# Mutating a helical minibinder against a fission yeast peptidyl-tRNA hydrolase

The target was the probable peptidyl-tRNA hydrolase 2 of Schizosaccharomyces pombe. Its binding site had two main parts: a largely hydrophobic helix near the N terminus, and a more polar helix much further along the chain.

Target sequence: MKVPFVNFMISSFPAAVLVGAVVGFMIGRKYSVADASRGYSSKNANKASNPEKESPVSVSNDEDSESETELLDMLKGNSSLAALALAEGQTKMVLVVRTDLGMTKGKIAAQCAHAALACYKIASAVDPDLVRIWENAGQAKITLQAQTEETLELLQAQAMSLGLCARVIHDAGRTQIASGSATVLGIGPGPVSVINEVTGSLKLF

Starting binder, 73 residues: SEENEREFMEIFQRKEARVIGIVYDFLEEFFGNPGMSDEEEKELFQNFLKQVAQAYYDYAKNLQAFMEKVAKQ

Backbone model:
């Protein structure tokens, strides 16, 4: 489906943008309300200083631990991506390049740069902790290839279903007004395991 | 083909309408109930995220089925 109609719909639809705005608003509100980021030192500073003093403590003492597990399960979509990234220690951003369009090396490089910036801007608003983890680890970026626009649309939908940032870049070289073909899809940054669920079968570019 | 393009458009627009509806329902409930507790806000937001993820999951399945159907033509 290499048609201007599909490109027009992708470039003008508001749904993903509105979702990003809601998530960014809710996260920003939480930090604003917290104010003095009470740095919330864990009150469970692990006091394993007395390992020999075991107490057959009633299981009710584990309620805080169970509550944290439930919160992590509930946040499995967005904020759990940051938690998973910390636990795994590996993150990346992938850039899926259309190789069937005959783009020059320079055009491909520019489109990949657009995709990386688009993902960075949205992810920084939506999940700044995940972005910080990825940045501190070296901002790994992997380029992959795909053959059709429909593949990019499917990959984008799959990434979004897992809570990943996913942005499609269009080639504006045909006209300033008409959107061109989808050229590159950026996904992430995110935990390698989650990103591989979407793109793990694709060939490297 | 023109029929395939129309079918894709219906699948895409159904997803767009569903997600936009989820956003508006969230905004209406969030701003329409200014006295919500922090826990009620968390629950509302978690439900919003689940609905969005489900909408995109359903869309990916429908799109995959459509692409397989087109590939057999």
């Amino acid at each position: 489906m290499k048609v201007p109609f599909v490109n027009f719909m992708i470039s003008s639809f508001p749904a993903a943008v509105l979702v990003g705005a809601v998530v960014g608003f809710m996260i920003g509100r939480k930090y604003s309300v917290a104010d003095a980021s009470r740095g919330y030192s864990s009150k469970n500073a692990n006091k394993a200083s007395n390992p020999e003093k075991e107490s057959p403590v009633s299981v009710s003492n584990d309620e805080d631990s169970e509550s944290e597990t439930e919160l992590l399960d509930m946040l499995k979509g967005n904020s759990s991506l940051a938690a998973l990234a910390l636990a795994e220690g590996q993150t990346k951003m992938v850039l899926v390049v259309r190789t069937d369009l005959g783009m020059t090396k320079g055009k491909i490089a520019a489109q990949c740069a657009h995709a990386a910036l688009a993902c960075y801007k949205i992810a920084s608003a939506v999940d700044p902790d995940l972005v910080r983890i990825w940045e501190n680890a070296g901002q790994a970026k992997i380029t992959l290839q795909a053959q059709t626009e429909e593949t990019l649309e499917l990959l984008q939908a799959q990434a979004m279903s897992l809570g990943l940032c996913a942005r499609v870049i269009h080639d504006a070289g045909r006209t300033q007004i008409a959107s061109g073909s989808a050229t590159v899809l950026g996904i992430g940054p995110g935990p390698v395991s989650v990103i591989n669920e979407v793109t793990g079968s694709l060939k490297l570019f | 083909s023109e029929e395939n393009e129309r079918e894709f458009m219906e699948i895409f627009q159904r997803k767009e309408a569903r997600v936009i509806g989820i956003v508006y329902d969230f905004l209406e409930e969030f701003f329409g109930n200014p006295g919500m507790s922090d826990e009620e806000e968390k629950e509302l937001f978690q439900n919003f995220l689940k609905q969005v993820a489900q909408a995109y999951y359903d869309y990916a399945k429908n799109l995959q089925a459509f692409m397989e159907k087109v590939a057999k033509q």

All structures and changes in binding described here were computed rather than measured.

The binder began as two helices. Its valines and phenylalanines covered the target's hydrophobic helix from Ala15 to Met26, while the end of its second helix lay along target Glu150 to Ser161. Each mutant was made from the best design so far, called the template, and compared with it.

## 1. Q46E

Under Q46E, the interface was predicted to become weaker. Neither glutamine nor glutamate at this second-helix position held a lasting contact, so the local contacts offered no explanation. The binder shifted, however: its Tyr56 left target Met160 and Ser161, and its Tyr59 lost a hydrogen bond to target Glu153. The starting design remained the template.

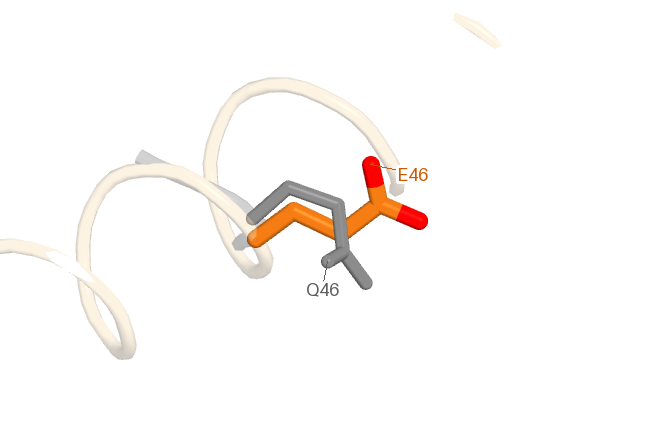
Q46E, with the old side chain gray and the new one orange; target residues, blue in the close-ups, are here too distant to draw. The close-ups each come from a single predicted structure, whose polar contacts are dashed; some don't hold up in repeat predictions, and the text doesn't count them.

## 2. F12H, Y56W and Y57A

What F12H, Y56W and Y57A did to modelled binding was weaken it. Binder Phe12 had rested against target Met9, whereas His12 met target Phe13 and hydrogen-bonded to the backbone of Ser12. In the shifted pose, binder positions 56 and 57 no longer engaged the target around Met160 and Ser161. That loss may have outweighed the new hydrogen bond, and the set was dropped.

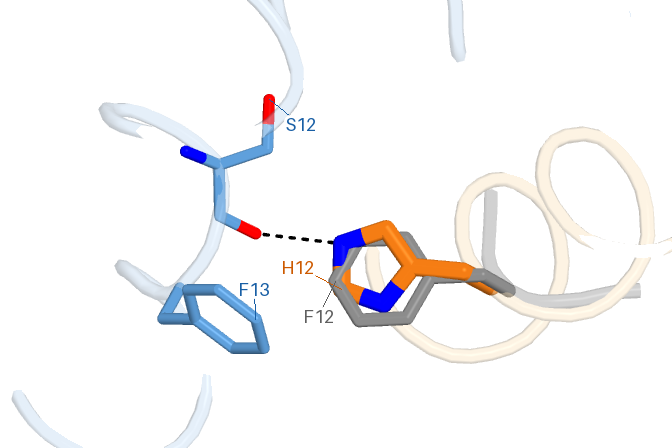
F12H beside target Ser12 and Phe13.

## 3. K15W, A53R and Y56W

The K15W, A53R and Y56W mutant was predicted to bind far worse, and was discarded. In the template, Lys15 had no stable partner, Ala53 grazed target Ser161, and Tyr56 covered target Met160 and Ser161. The mutant could not be placed reliably, leaving no way to tell which larger side chain, or which combination, was responsible.

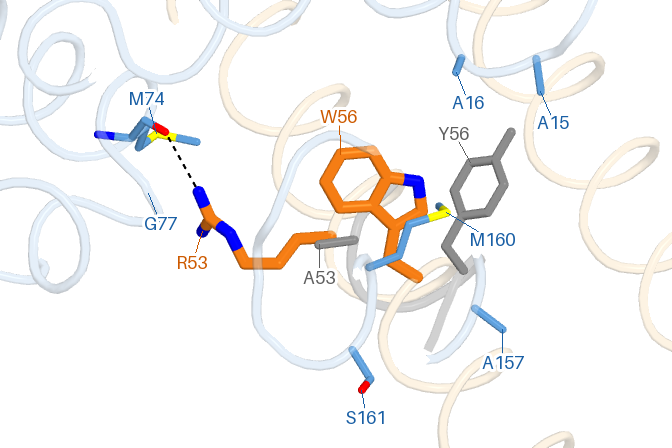
Y56W and A53R, with target residues including Ala157, Met160 and Ser161.

## 4. F12W, Q46I and Q64Y

Together, F12W, Q46I and Q64Y were expected to lower affinity sharply. Two of them enlarged residues already at the interface, Phe12 against target Met9 and Gln64 against target Leu154. Crowding was conceivable, but no trustworthy pose emerged to check it, and the template stood.

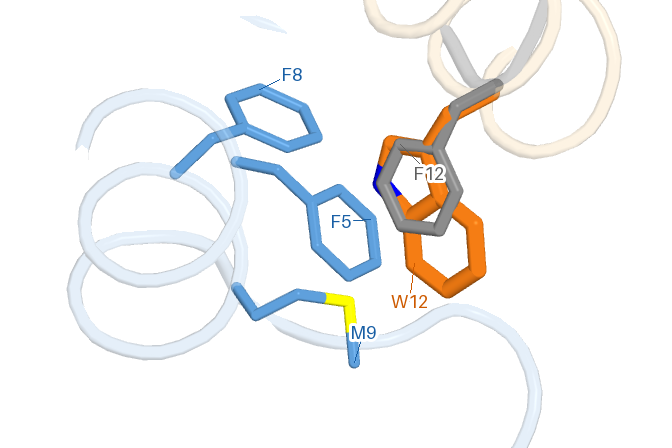
F12W with target Phe5, Phe8 and Met9.

## 5. F8R, I20M and A53R

F8R, I20M and A53R favored binding in the prediction. On the binder's first helix, Phe8 had made no steady contact, while Arg8 formed salt bridges with target Glu150 and Glu153. Binder Ile20 had touched target Pro14 and Ala15; the longer, more flexible methionine kept Ala15 and reached Ile10 and Leu18. On the second helix, Arg53 settled against target Ser161, which alanine had only brushed.

Charge pairing and better reach were plausible contributors, though this mutant could not separate them. All three mutations entered the template.

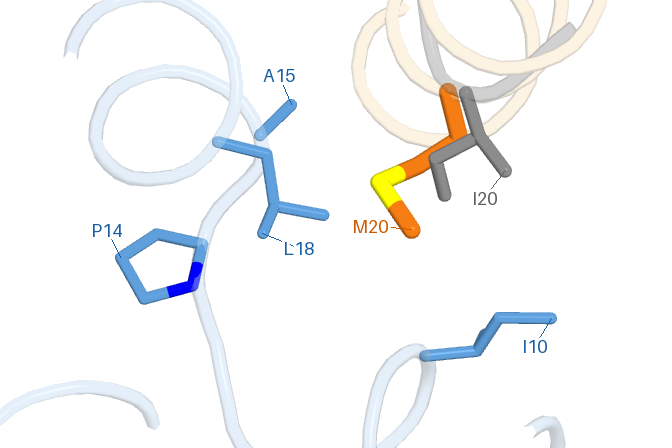
I20M among target Ile10, Pro14, Ala15 and Leu18.

## 6. R8F

Bearing the R8F reversion, the binder probably bound less strongly in the model. Phenylalanine lay against target Met1 and Glu153 but could not replace the salt bridges to Glu150 and Glu153. This single change suggested, tentatively, that a positive charge suited the acidic patch. Arg8 stayed.

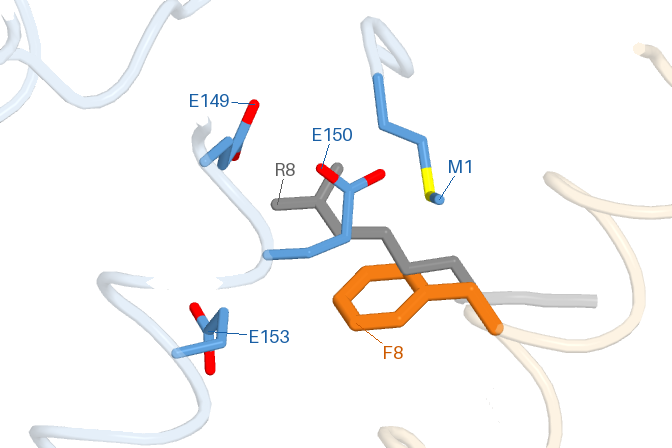
R8F with target Met1, Glu149, Glu150 and Glu153.

## 7. M20F, D38N and M67N

Under M20F, D38N and M67N, the computed interface became much weaker. Binder Phe20 touched more of the target than methionine had, adding Met9, Phe13 and Pro14. But neutral Asn38 gave up the aspartate's salt bridge to target Lys30, and short, polar Asn67 hardly reached target Glu150 and Leu154, where methionine had packed. Those losses may have dominated, or the ring may have fitted poorly. None of the mutations was kept.

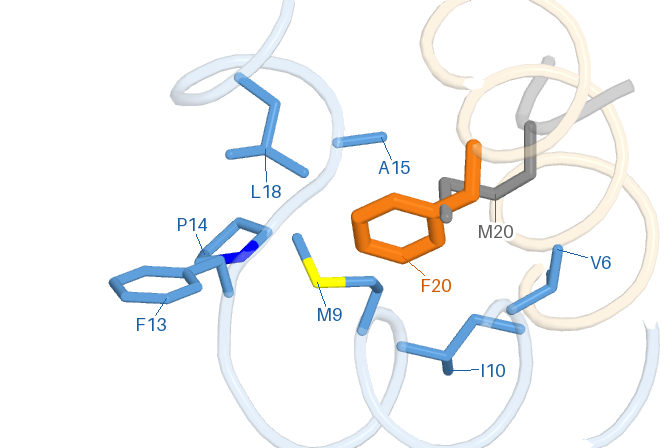
M20F with target residues including Met9, Ile10, Phe13 and Leu18.

## 8. R8K, Y59R and M67H

The predicted effect of R8K, Y59R and M67H was to weaken binding greatly, so the template was unchanged. Lysine preserved the charge that had faced the target's glutamates, while the other mutations put more polar groups where Tyr59 had met target Ala157 and Met67 had met Glu150 and Leu154. Without a dependable pose, lost hydrophobic packing remained a guess.

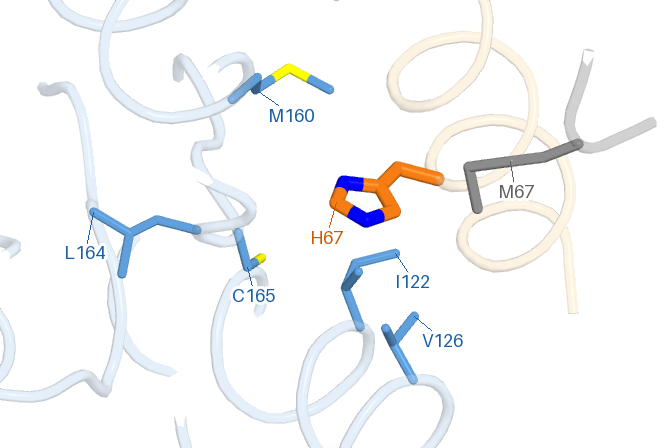
M67H with target Ile122, Val126, Met160, Leu164 and Cys165.

## 9. K42L

The K42L mutant was predicted to bind worse. Lys42, on the binder's second helix, had touched target Met74, and leucine added Leu71 and Leu75. Meanwhile binder Phe45 lost target Met74, and binder Gln46 lost its hydrogen bond to the backbone of target Asp73. The local gain seemed to come at the neighbours' expense, and lysine was retained.

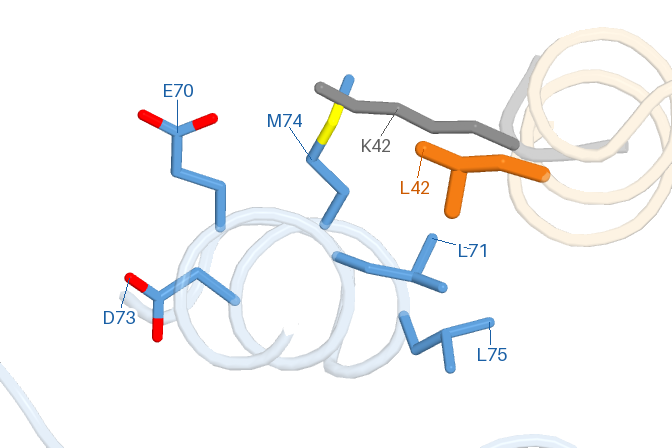
K42L with target residues including Leu71, Met74 and Leu75.

## 10. E16D, Q46E and V52L

E16D, Q46E and V52L were expected to leave affinity roughly intact. Binder positions 16 and 46 lost their hydrogen bonds to the target backbone at Ala15 and Asp73, while Leu52 sat on target Val19 as valine had. Either those bonds mattered little, or new contacts, including polar ones to target Lys2, compensated. The mutations were not adopted.

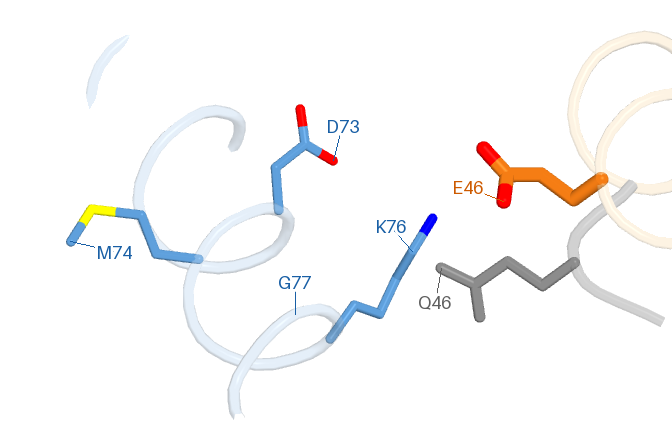
Q46E with target Asp73, Met74, Lys76 and Gly77.

## 11. Y56L

Y56L had an essentially neutral influence on predicted binding. Leucine kept the tyrosine's contacts with target Met160 and Ser161 but not Ala157, suggesting that an aromatic ring was dispensable here. Elsewhere, binder Arg8 lost its salt bridge to target Glu153, and binder Lys42 gained one to target Asp73. The template kept its tyrosine.

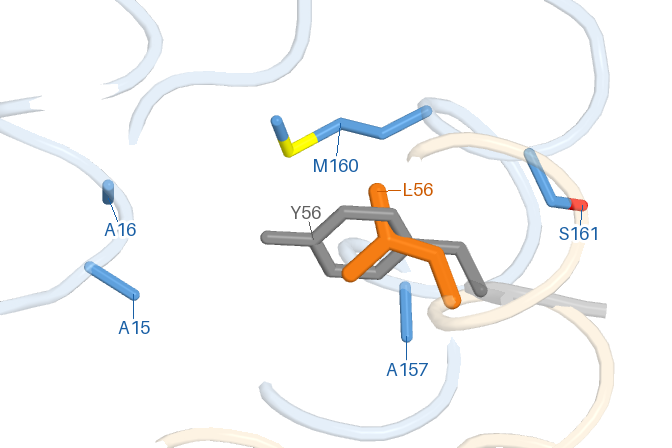
Y56L with target Ala15, Ala16, Ala157, Met160 and Ser161.

## 12. R53L, L63M and M67H

Bearing R53L, L63M and M67H, the binder was computed to bind far less strongly. The original side chains had lined the target's polar helix, Arg53 at Ser161, Leu63 at Glu153 and Leu154, and Met67 at Glu150 and Leu154. The mutant took a different pose in which none of the replacements held a contact. It was rejected, with the suggestion that this row helped to position the binder.

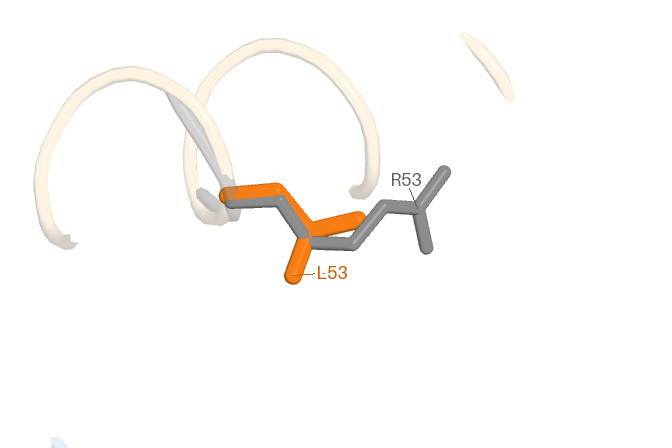
R53L, with no target residue near enough to draw.

## 13. R8M, R53T and Q64K

Under R8M, R53T and Q64K, the predicted interface became far weaker. Methionine removed the charge that had paired with target Glu150 and Glu153, threonine shortened the side chain at target Ser161, and lysine put a charge where glutamine had met target Leu154. Any of these could have mattered, but the pose was too uncertain to interpret. The template stood.

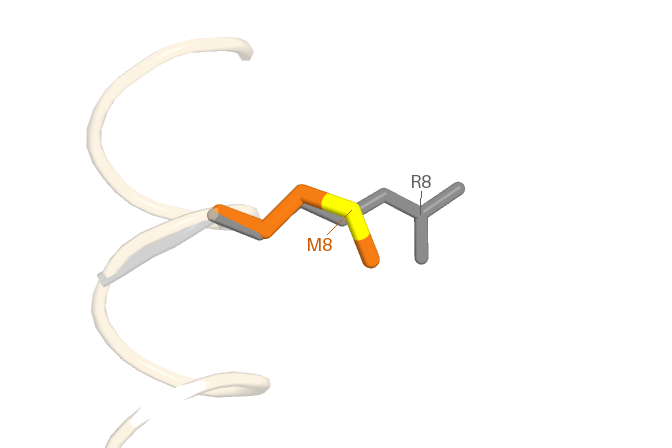
R8M, with no target residue within drawing distance.

## 14. K15W, Y24F and Y56W

What K15W, Y24F and Y56W did to computed binding was strengthen it. Binder Trp15 lay against target Ala15, where lysine had found no regular partner, and Trp56 covered target Ala157, Met160 and Ser161, as tyrosine had. Position 24 made no steady contact before or after. Added hydrophobic burial may have outweighed the hydrogen bonds lost by binder Glu16 and Gln46. All three mutations were carried forward.

Both tryptophans had also appeared with Arg53 in mutant 3, which lacked Arg8, Met20 and Phe24, so their effect apparently depended on the surrounding sequence.

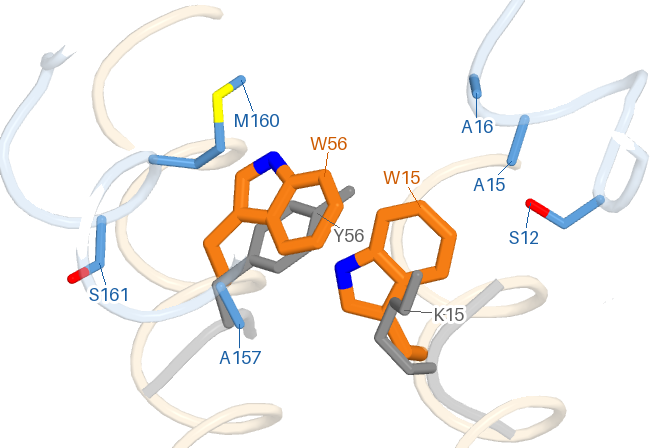
Y56W and K15W with target residues including Ala15, Ala157, Met160 and Ser161.

## 15. E16A

The E16A mutant was predicted to bind better, and became the template. Binder Glu16, by now without its hydrogen bond, had only skimmed target Pro14 and Ala15; alanine just brushed Ala15, and the pose shifted. No new contact explained the gain. Removing an unpaired charge beside a nonpolar surface may have helped, which would fit the lack of improvement in mutant 10, where aspartate kept that charge.

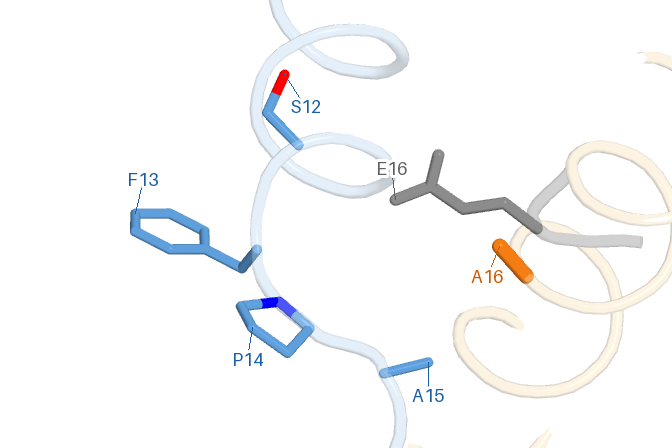
E16A with target Ser12, Phe13, Pro14 and Ala15.

## 16. R53H, Q54E and Q64R

R53H, Q54E and Q64R were expected to lower affinity severely, and were not kept. Binder Arg53 had rested on target Ser161 and Gln64 on target Leu154, while Gln54 had no lasting contact. The mutant gave no credible pose, so the cause stayed unresolved.

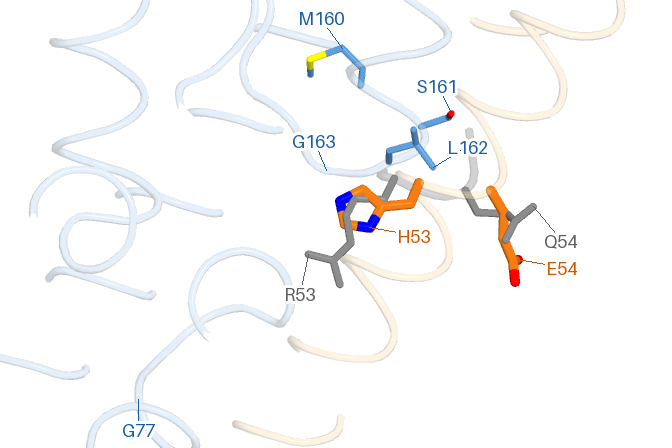
R53H and Q54E with target Gly77 and Met160 through Gly163.

## What the predictions favored

The best design was mutant 15, carrying F8R, K15W, E16A, I20M, Y24F, A53R and Y56W. It was predicted to bind far better than the starting design, with a confidently modelled interface.

Final binder: SEENERERMEIFQRWAARVMGIVFDFLEEFFGNPGMSDEEEKELFQNFLKQVRQAWYDYAKNLQAFMEKVAKQ

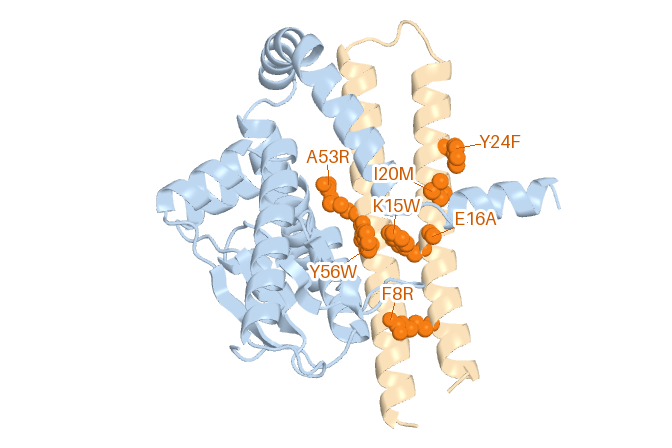
The whole final complex, with the target pale blue, the binder pale orange and the side chains that differ from the start as orange spheres.

Against the target's hydrophobic helix, the predictions favored a continuous nonpolar face. Binder Val19, Met20 and Val23 covered target Ala15, Leu18 and Val19, and binder Phe26, Phe30, Phe31, Phe45 and Phe48 extended the cover to target Met26. Binder Glu41 paired with target Arg29 at the edge. Of these positions only 20 was varied, so support for the rest came from the structures alone. Nearby, alanine was preferred to glutamate at binder position 16.

Against the polar helix, the predictions probably favored arginine at binder position 8, facing target Glu150 and Glu153. The best design also placed Leu63, Gln64 and Met67 around target Leu154, Tyr59 and Ala60 on target Ala157, and Arg53 and Tyr57 at target Ser161. Binder position 56 accepted several bulky hydrophobic side chains, although tryptophan depended on context.

The main thing to avoid was disturbing that second-helix row: every mutant that replaced Arg53, Gln64 or Met67 was predicted to bind far worse, though always with other mutations present. Extra local packing was also a poor guide on its own, since at binder positions 20 and 42 it could accompany lost contacts elsewhere and weaker predicted binding.